Target, a DUF2786 domain-containing protein from Dysgonomonas: MTKSDLIRKIKLILKHDNINKAENAGAKQGLEKALEILESNQRDLSGLDELDTTQAKAIAKFAIDFNNMKHNGEFFVALGESIEGKVPDEQFYKKLWKIMDEQNKKS

Starting antibody Fv, numbered sequentially along each chain: VH: QVQLQQPGAELVQPGTSVRLSCKASGYTFTRYDMHWVKQRPGQGLEWIGEIIPEIDKVNYNEKFKTKATLTVDKSSSTAYMQLSSLTSEDSAVYYCTRLDYTTNALDYWGQGTLVTVSA VL: DIQMTQSPASLSASVGETVTITCRASGNINNYLAWYQQKQGKSPQLLVYNANNLADGVPSRFSGSESGTQYSLKINSLQPEDFGSYYCQHSRYSSSTFGSGTKLELK

The predicted pose of the binder on its target:
Amino acid sequence: MTKSDLIRKIKLILKHDNINKAENAGAKQGLEKALEILESNQRDLSGLDELDTTQAKAIAKFAIDFNNMKHNGEFFVALGESIEGKVPDEQFYKKLWKIMDEQNKKS
Amino acid sequence: QVQLQQPGAELVQPGTSVRLSCKASGYTFTRYDMHWVKQRPGQGLEWIGEIIPEIDKVNYNEKFKTKATLTVDKSSSTAYMQLSSLTSEDSAVYYCTRLDYTTNALDYWGQGTLVTVSA
Amino acid sequence: DIQMTQSPASLSASVGETVTITCRASGNINNYLAWYQQKQGKSPQLLVYNANNLADGVPSRFSGSESGTQYSLKINSLQPEDFGSYYCQHSRYSSSTFGSGTKLELK
């Protein structure tokens, strides 16, 4: 997916009512940071240490990795489905893990 | 060429309802959100709400939540706003305008519909 | 909700002068701020998006800037066509707020 499509997808996730649930606070913070990273084309890891949770940091790092052309943005689609309640939490973690594992196997 | 076509004027009676239309052309309707904005004579701009065609979601300014109802017809690329229980306070120009996600701004505006609620 | 405080409410200036209009946000809006021009009897037109980017076709005498939660629109060397009303607006996720407006009048 293009960067423009990814930014749009993330903004749609942030418009969903479920983003404001307590269990999604780390996801919300991470997605807000991800937008800053994508819109500025940031390619380094600066600013991640100010995020409150490992989840927020991981989400922000996926945006950095996208700018470095390390993946195609499928992580954000999976995250959005989980927030929207379309995928059970166990299936979300399995899908997310699979995406992260595939990304780590890049030469 | 992006266009948002609105009727120029509506003369309506107090206590009735009116449905304002905004026909979009020149772009993919579902890729952009439609916003509605009120402007009373000599006054500023007031955000009414937005409709997000891709996910069928509406977000309202709390002030307008019981006054306005936003809908779309995706097949005709047309957005609608219904105003209910009209009073003289509803006499205004009503704009439809498109949000672009890349800029996060309202980049194209209709010419506005002047609604006049007769006393 | 985020409040936008726009000032001044009105401003008188001569052709060739430089003017500045400000908006202050009550919280962090991550530069999701736009400026609009509205001439008498016409629809608003986008001037600036994301705090400091000129929309297509907008003359370079217009510029936007930000410092913290304060946002400014500067118009260098006013032209006769620049007189009218100006509005800031934030649009972040599921809500939007316009500033109260600034009427720019010929002195």

All structures and binding outcomes below were computed predictions, not measurements.

## Step 1: heavy K57Y and Y101D

Heavy K57 formed a salt bridge with target D17, and heavy Y101 lay against target R8, K11, L12 and K15. The double mutant was predicted to perform on par with the starting design, which remained the running best. Heavy Y57 met target H16 and the D17 backbone, while heavy D101 paired with R8 but left L12 and K15. Gains and losses may have cancelled.

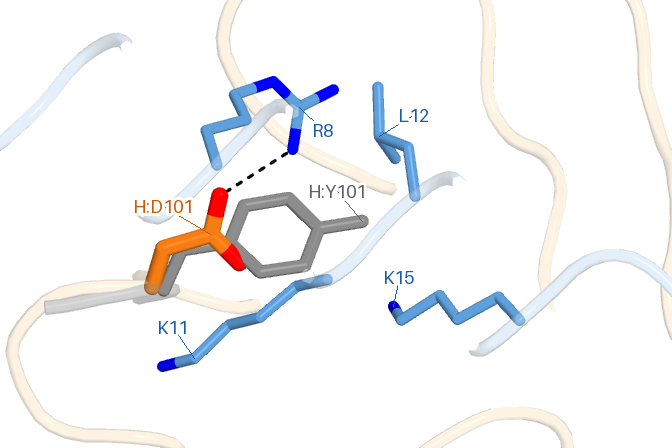
Heavy Y101D with target R8, K11, L12 and K15 (old side chain gray, new orange, target blue). Only one of the repeated predictions is pictured each time, with dashes for its possible hydrogen bonds; the description keeps to bonds found in a majority of the models.

## Step 2: light R92Y and Y93Q

Light R92 paired with target E32, and light Y93 rested against target L14 and E32. Adding both mutations left predicted binding about the same, and neither was kept. Light Y92 made no lasting contact, but light Q93 hydrogen-bonded to E32 and light Y32 gained contact with target K11, perhaps offsetting the lost salt bridge and packing.

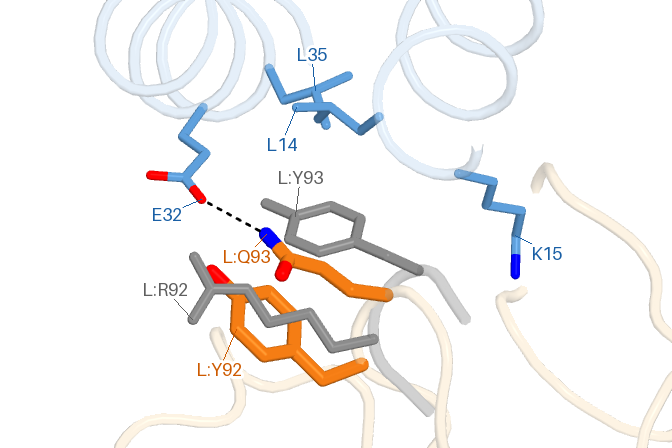
Light R92Y and Y93Q with target L14, K15, E32 and L35.

## Step 3: heavy K57Y and light Y93Q

These mutations replaced the lysine paired with target D17 and the ring covering target L14 and E32. The modelled hold on the target became far looser, and the pair was dropped. The variant could not be placed reliably. Each mutation had been tolerated with a different partner, so disturbing both sites together may have been the problem.

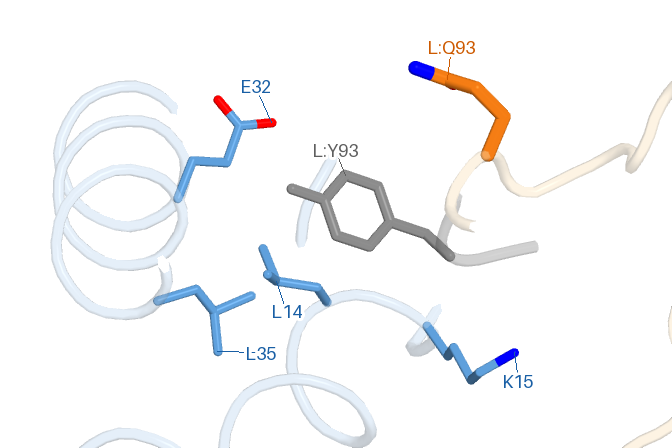
Light Y93Q overlaid on the earlier pose, with target L14, K15, E32 and L35.

## Step 4: heavy I52F and light Y32F

Heavy I52 lay against target K15, and light Y32 hydrogen-bonded to target E39. The predicted consequence was a large loss in complex formation, and the running best stood. No dependable binding geometry emerged. Phenylalanine lacks the hydroxyl to bond with E39 and might have crowded K15, but these effects were not separated.

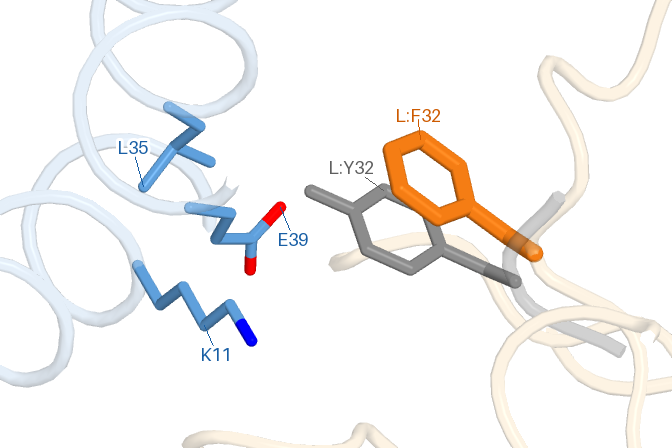
Light Y32F overlaid on the earlier pose, with target K11, L35 and E39.

## Step 5: heavy E50D and N104R

Heavy E50 formed a salt bridge with target K15, while heavy N104 only grazed target K11. With both mutations, the binder was predicted to bind far less tightly, and they were discarded. Its position on the target was uncertain. A long, positive arginine near K11 may have been unfavorable, although neither mutation was tested alone.

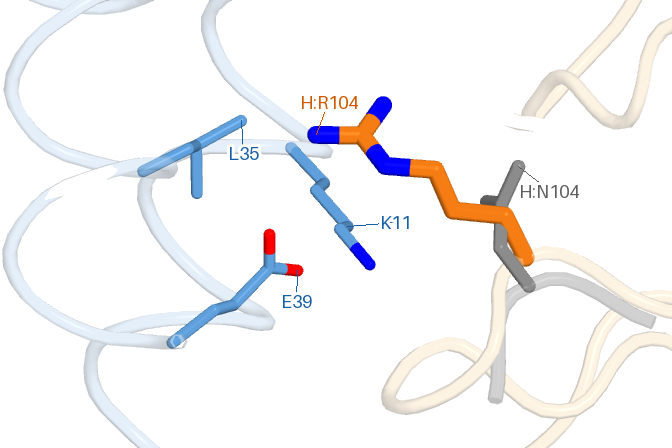
Heavy N104R overlaid on the earlier pose, with target K11, L35 and E39.

## Step 6: heavy I55Y

Heavy I55 made only marginal contact with target L12. The variant's computed performance matched the running best, and it was not retained. The tyrosine reached target L12, K15, H16 and E84, hydrogen-bonding to E84 and the L12 backbone, while light Y93 lost its packing against target E32. A wider footprint thus brought no evident benefit.

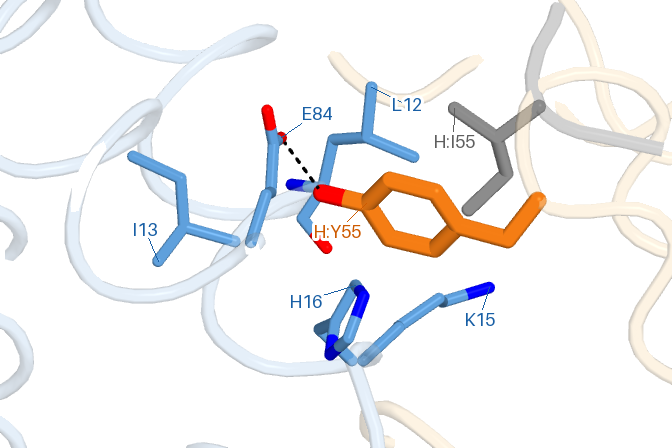
Heavy I55Y with target L12, K15, H16 and E84.

## Step 7: light S91H and Y93W

Light S91 had no stable target contact. Light Y93 covered target L14 and E32 and made a backbone hydrogen bond with target K15. Adding the two mutations was predicted to tighten binding, and this variant became the running best.

Light H91 hydrogen-bonded to K15. Light W93 kept the backbone bond, spread across target K11, L14, K15 and L35, and hydrogen-bonded to E32, which lost its salt bridge with light R92. The larger indole plausibly suited this patch of leucines and lysine stems while offering an NH to the acid, though the histidine could also have supplied the gain.

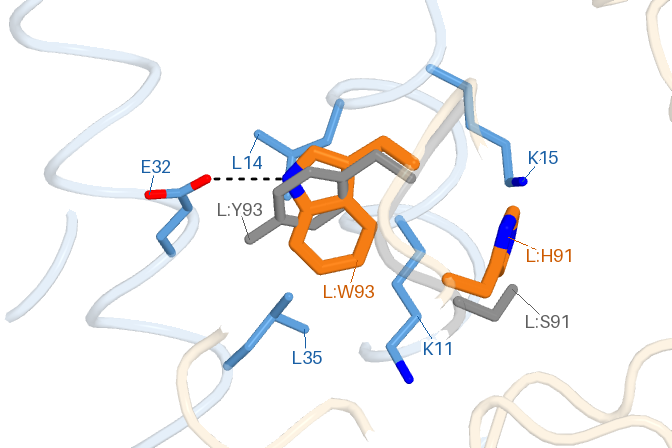
Light S91H and Y93W with target K11, L14, K15, E32 and L35.

## Step 8: heavy I52E

Heavy I52 provided a nonpolar surface against target K15. With glutamate there, the predicted hold was far looser, and isoleucine was retained. No credible complex was obtained. K15 already had acidic partners in heavy D33 and E50, so another carboxylate probably crowded like charges while removing useful packing.

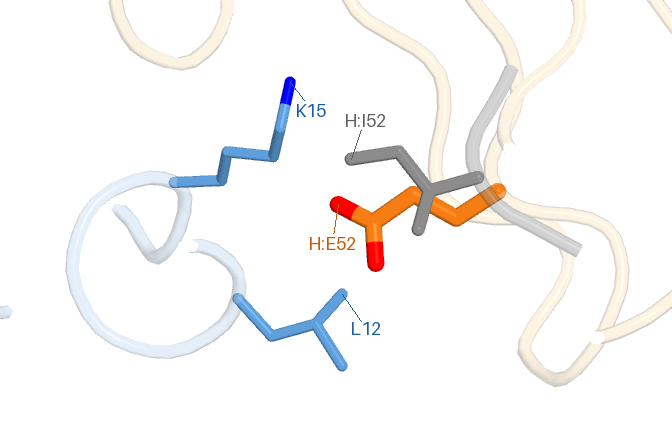
Heavy I52E overlaid on the earlier pose, with target L12 and K15.

## Step 9: heavy K57P and light R92K

Heavy K57 paired with target D17, whereas light R92 now only brushed target E32. The mutations caused a large predicted loss in complex formation and were set aside. The binding mode was unresolved. Proline cannot form the salt bridge and restricts the backbone, making it a likelier cause than the conservative light-chain change.

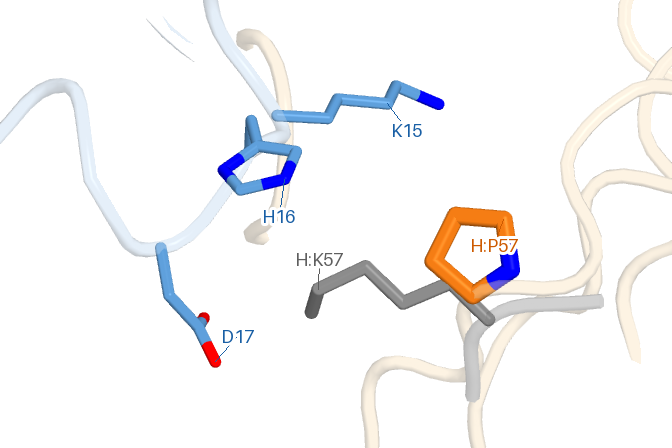
Heavy K57P with target K15, H16 and D17.

## Step 10: heavy T103Y

Heavy T103, in CDR-H3, made no persistent contact with the target. With T103Y, the modelled binder appeared to bind more tightly, and the mutation joined the running best. The tyrosine made no persistent contact either, so the contacts did not explain the gain.

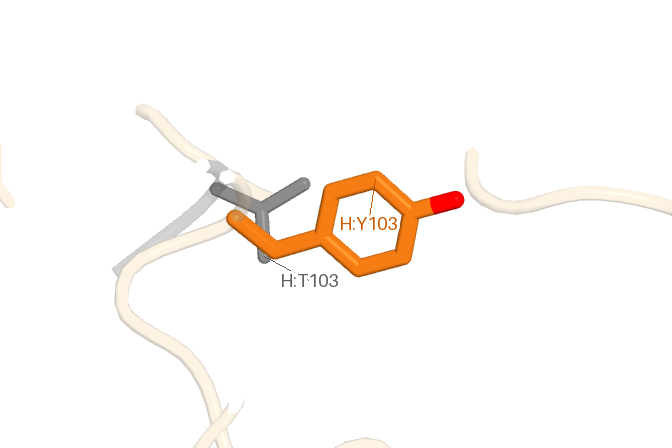
Heavy T103Y, with no target residue near enough to draw.

## Step 11: heavy R31Y and E54Y

Heavy R31 formed a salt bridge with target D5 and, despite their like charges, lay against target R8 and made a backbone hydrogen bond with it. Heavy E54 paired with R8. The variant was predicted to perform far worse than the running best and was rejected. It had no well-defined placement, plausibly because neutral tyrosines could replace neither salt bridge.

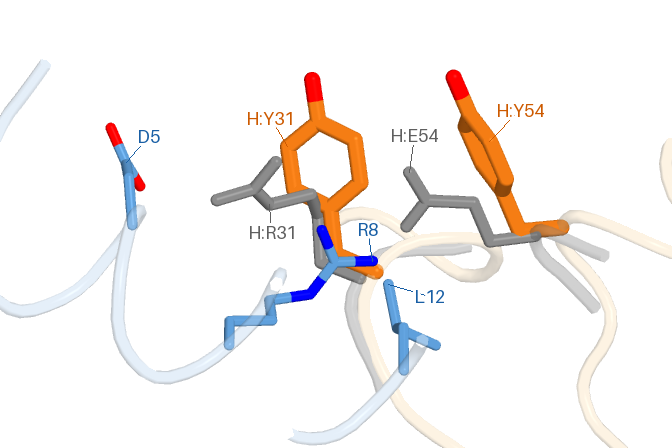
Heavy R31Y and E54Y overlaid on the earlier pose, with target D5, R8 and L12.

## Step 12: heavy I52T and Y101F

Heavy I52 touched target K15, and heavy Y101 spanned target R8, K11, L12 and K15. Adding these mutations weakened predicted binding, so neither was kept. Both new residues preserved those contacts, but light H91 lost its bond to K15. Light W93 left K11 and exchanged its hydrogen bond to target E32 for packing. Small heavy-chain changes may therefore have shifted how the light chain sat.

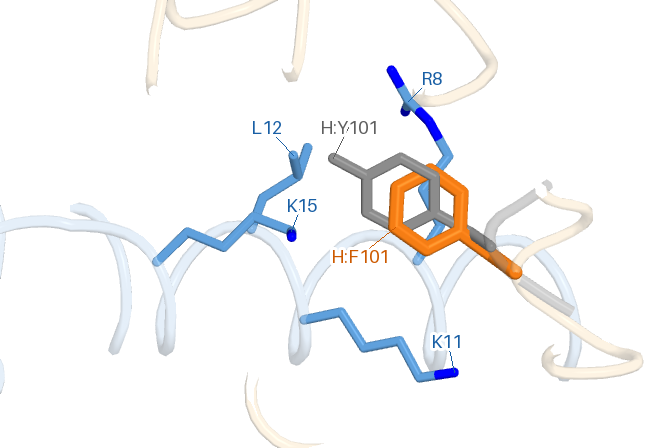
Heavy Y101F with target R8, K11, L12 and K15.

## Step 13: heavy E50D and light R92K

Heavy E50 still paired with target K15, while light R92 had no steady partner. The computed hold became tighter, and both mutations entered the running best.

The shorter heavy D50 no longer engaged K15, but light K92 formed a salt bridge with target E32. Heavy I55 gained packing against target L12, as did light Y32 against target K11, and heavy K57 bonded to the K15 backbone. These additions apparently outweighed the lost pairing. Each mutation had appeared in a much poorer variant (steps 5 and 9), suggesting that the accompanying mutations or the different backgrounds drove those losses.

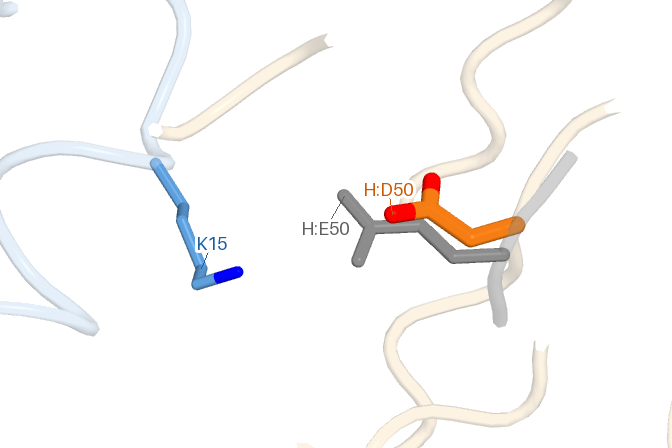
Heavy E50D with target K15.

## Step 14: heavy L99F and light W93Y

Heavy L99 skimmed target K15. Light W93 covered target K11, L14, K15 and L35 and bonded to target E32. The predicted consequence was a loss in complex formation, and the running best was unchanged.

Heavy F99 still only skimmed K15, and light Y93 gave up the lysine packing and the E32 bond. Heavy I55 lost target L12 and H16, and heavy T102 lost a bond to target S4, although heavy N104 gained one to K11. This supported a preference for tryptophan at light 93 without isolating it.

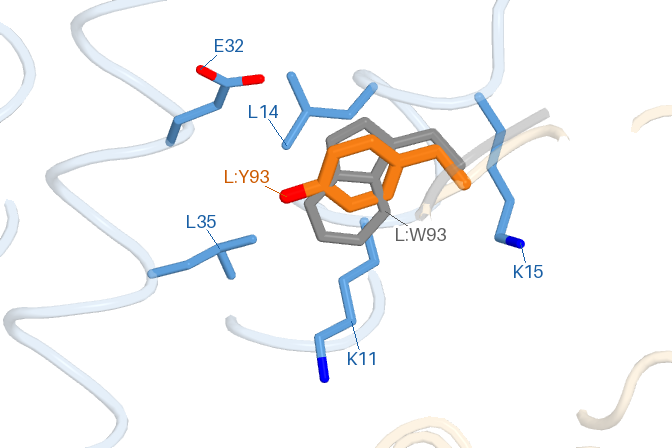
Light W93Y with target K11, L14, K15, E32 and L35.

## Step 15: light Y32P and H91T

Light Y32 lay against target K11 and E39 and hydrogen-bonded to the latter, while light H91 bonded to target K15. With both mutations, the binder was expected to bind far less tightly, and they were dropped. No trustworthy arrangement was found. The smaller residues probably fell short of these partners, and proline may have distorted CDR-L1.

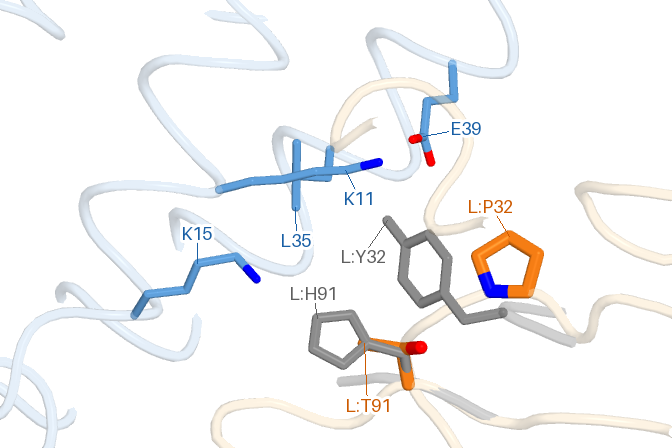
Light Y32P and H91T overlaid on the earlier pose, with target K11, K15, L35 and E39.

## Step 16: heavy R31S and light Y32R

Heavy R31 engaged target D5 and R8, and light Y32 engaged target K11 and E39. The variant's predicted performance fell far below the running best, and it was not adopted. Its contacts could not be assigned. Serine would forfeit the D5 salt bridge, and arginine, though complementary to E39, may have been repelled by K11.

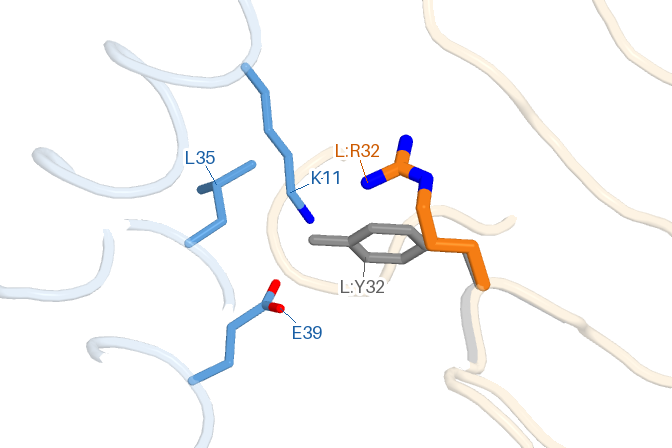
Light Y32R overlaid on the earlier pose, with target K11, L35 and E39.

## Resulting design and target preferences

The overall best design came from step 13 and carried heavy E50D and T103Y with light S91H, R92K and Y93W. It was predicted to bind far better than the start, with moderate confidence in the modelled interface.

Final sequence: VH: QVQLQQPGAELVQPGTSVRLSCKASGYTFTRYDMHWVKQRPGQGLEWIGDIIPEIDKVNYNEKFKTKATLTVDKSSSTAYMQLSSLTSEDSAVYYCTRLDYTYNALDYWGQGTLVTVSA VL: DIQMTQSPASLSASVGETVTITCRASGNINNYLAWYQQKQGKSPQLLVYNANNLADGVPSRFSGSESGTQYSLKINSLQPEDFGSYYCQHHKWSSSTFGSGTKLELK

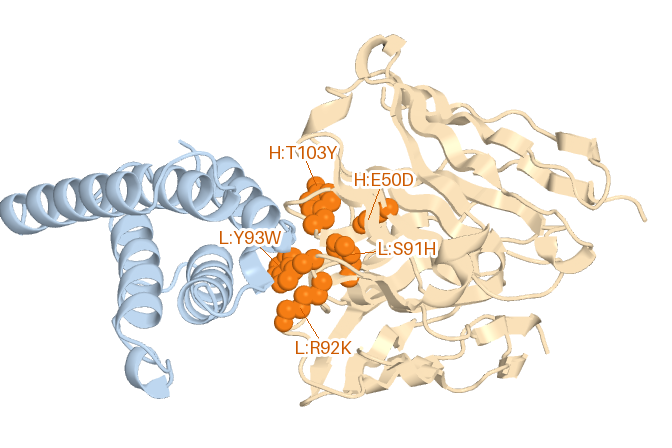
The final complex, with the target pale blue, the binder pale orange and the mutated side chains as orange spheres.

The predictions favored aromatic residues over the target's helical leucines and long basic side chains: tyrosine at heavy 101 across R8, K11, L12 and K15, and tryptophan at light 93 across K11, L14, K15 and L35. Target K15 was best served by mixed surroundings, with an acid at heavy 33, nonpolar isoleucine at heavy 52 and hydrogen-bonding histidine at light 91.

Around this core, they favored complementary charges, pairing heavy R31, E54 and K57 with target D5, R8 and D17, respectively, and light K92 with target E32. Light Y32 supplied both a ring for target K11 and a hydrogen bond to target E39. Tyrosine was also preferred at heavy 103, for no evident reason.

The clearest change to avoid was an acid at heavy 52. Variants that replaced light Y32 or heavy R31, or put proline at a contact position, were also predicted to bind far worse, although each carried a second mutation.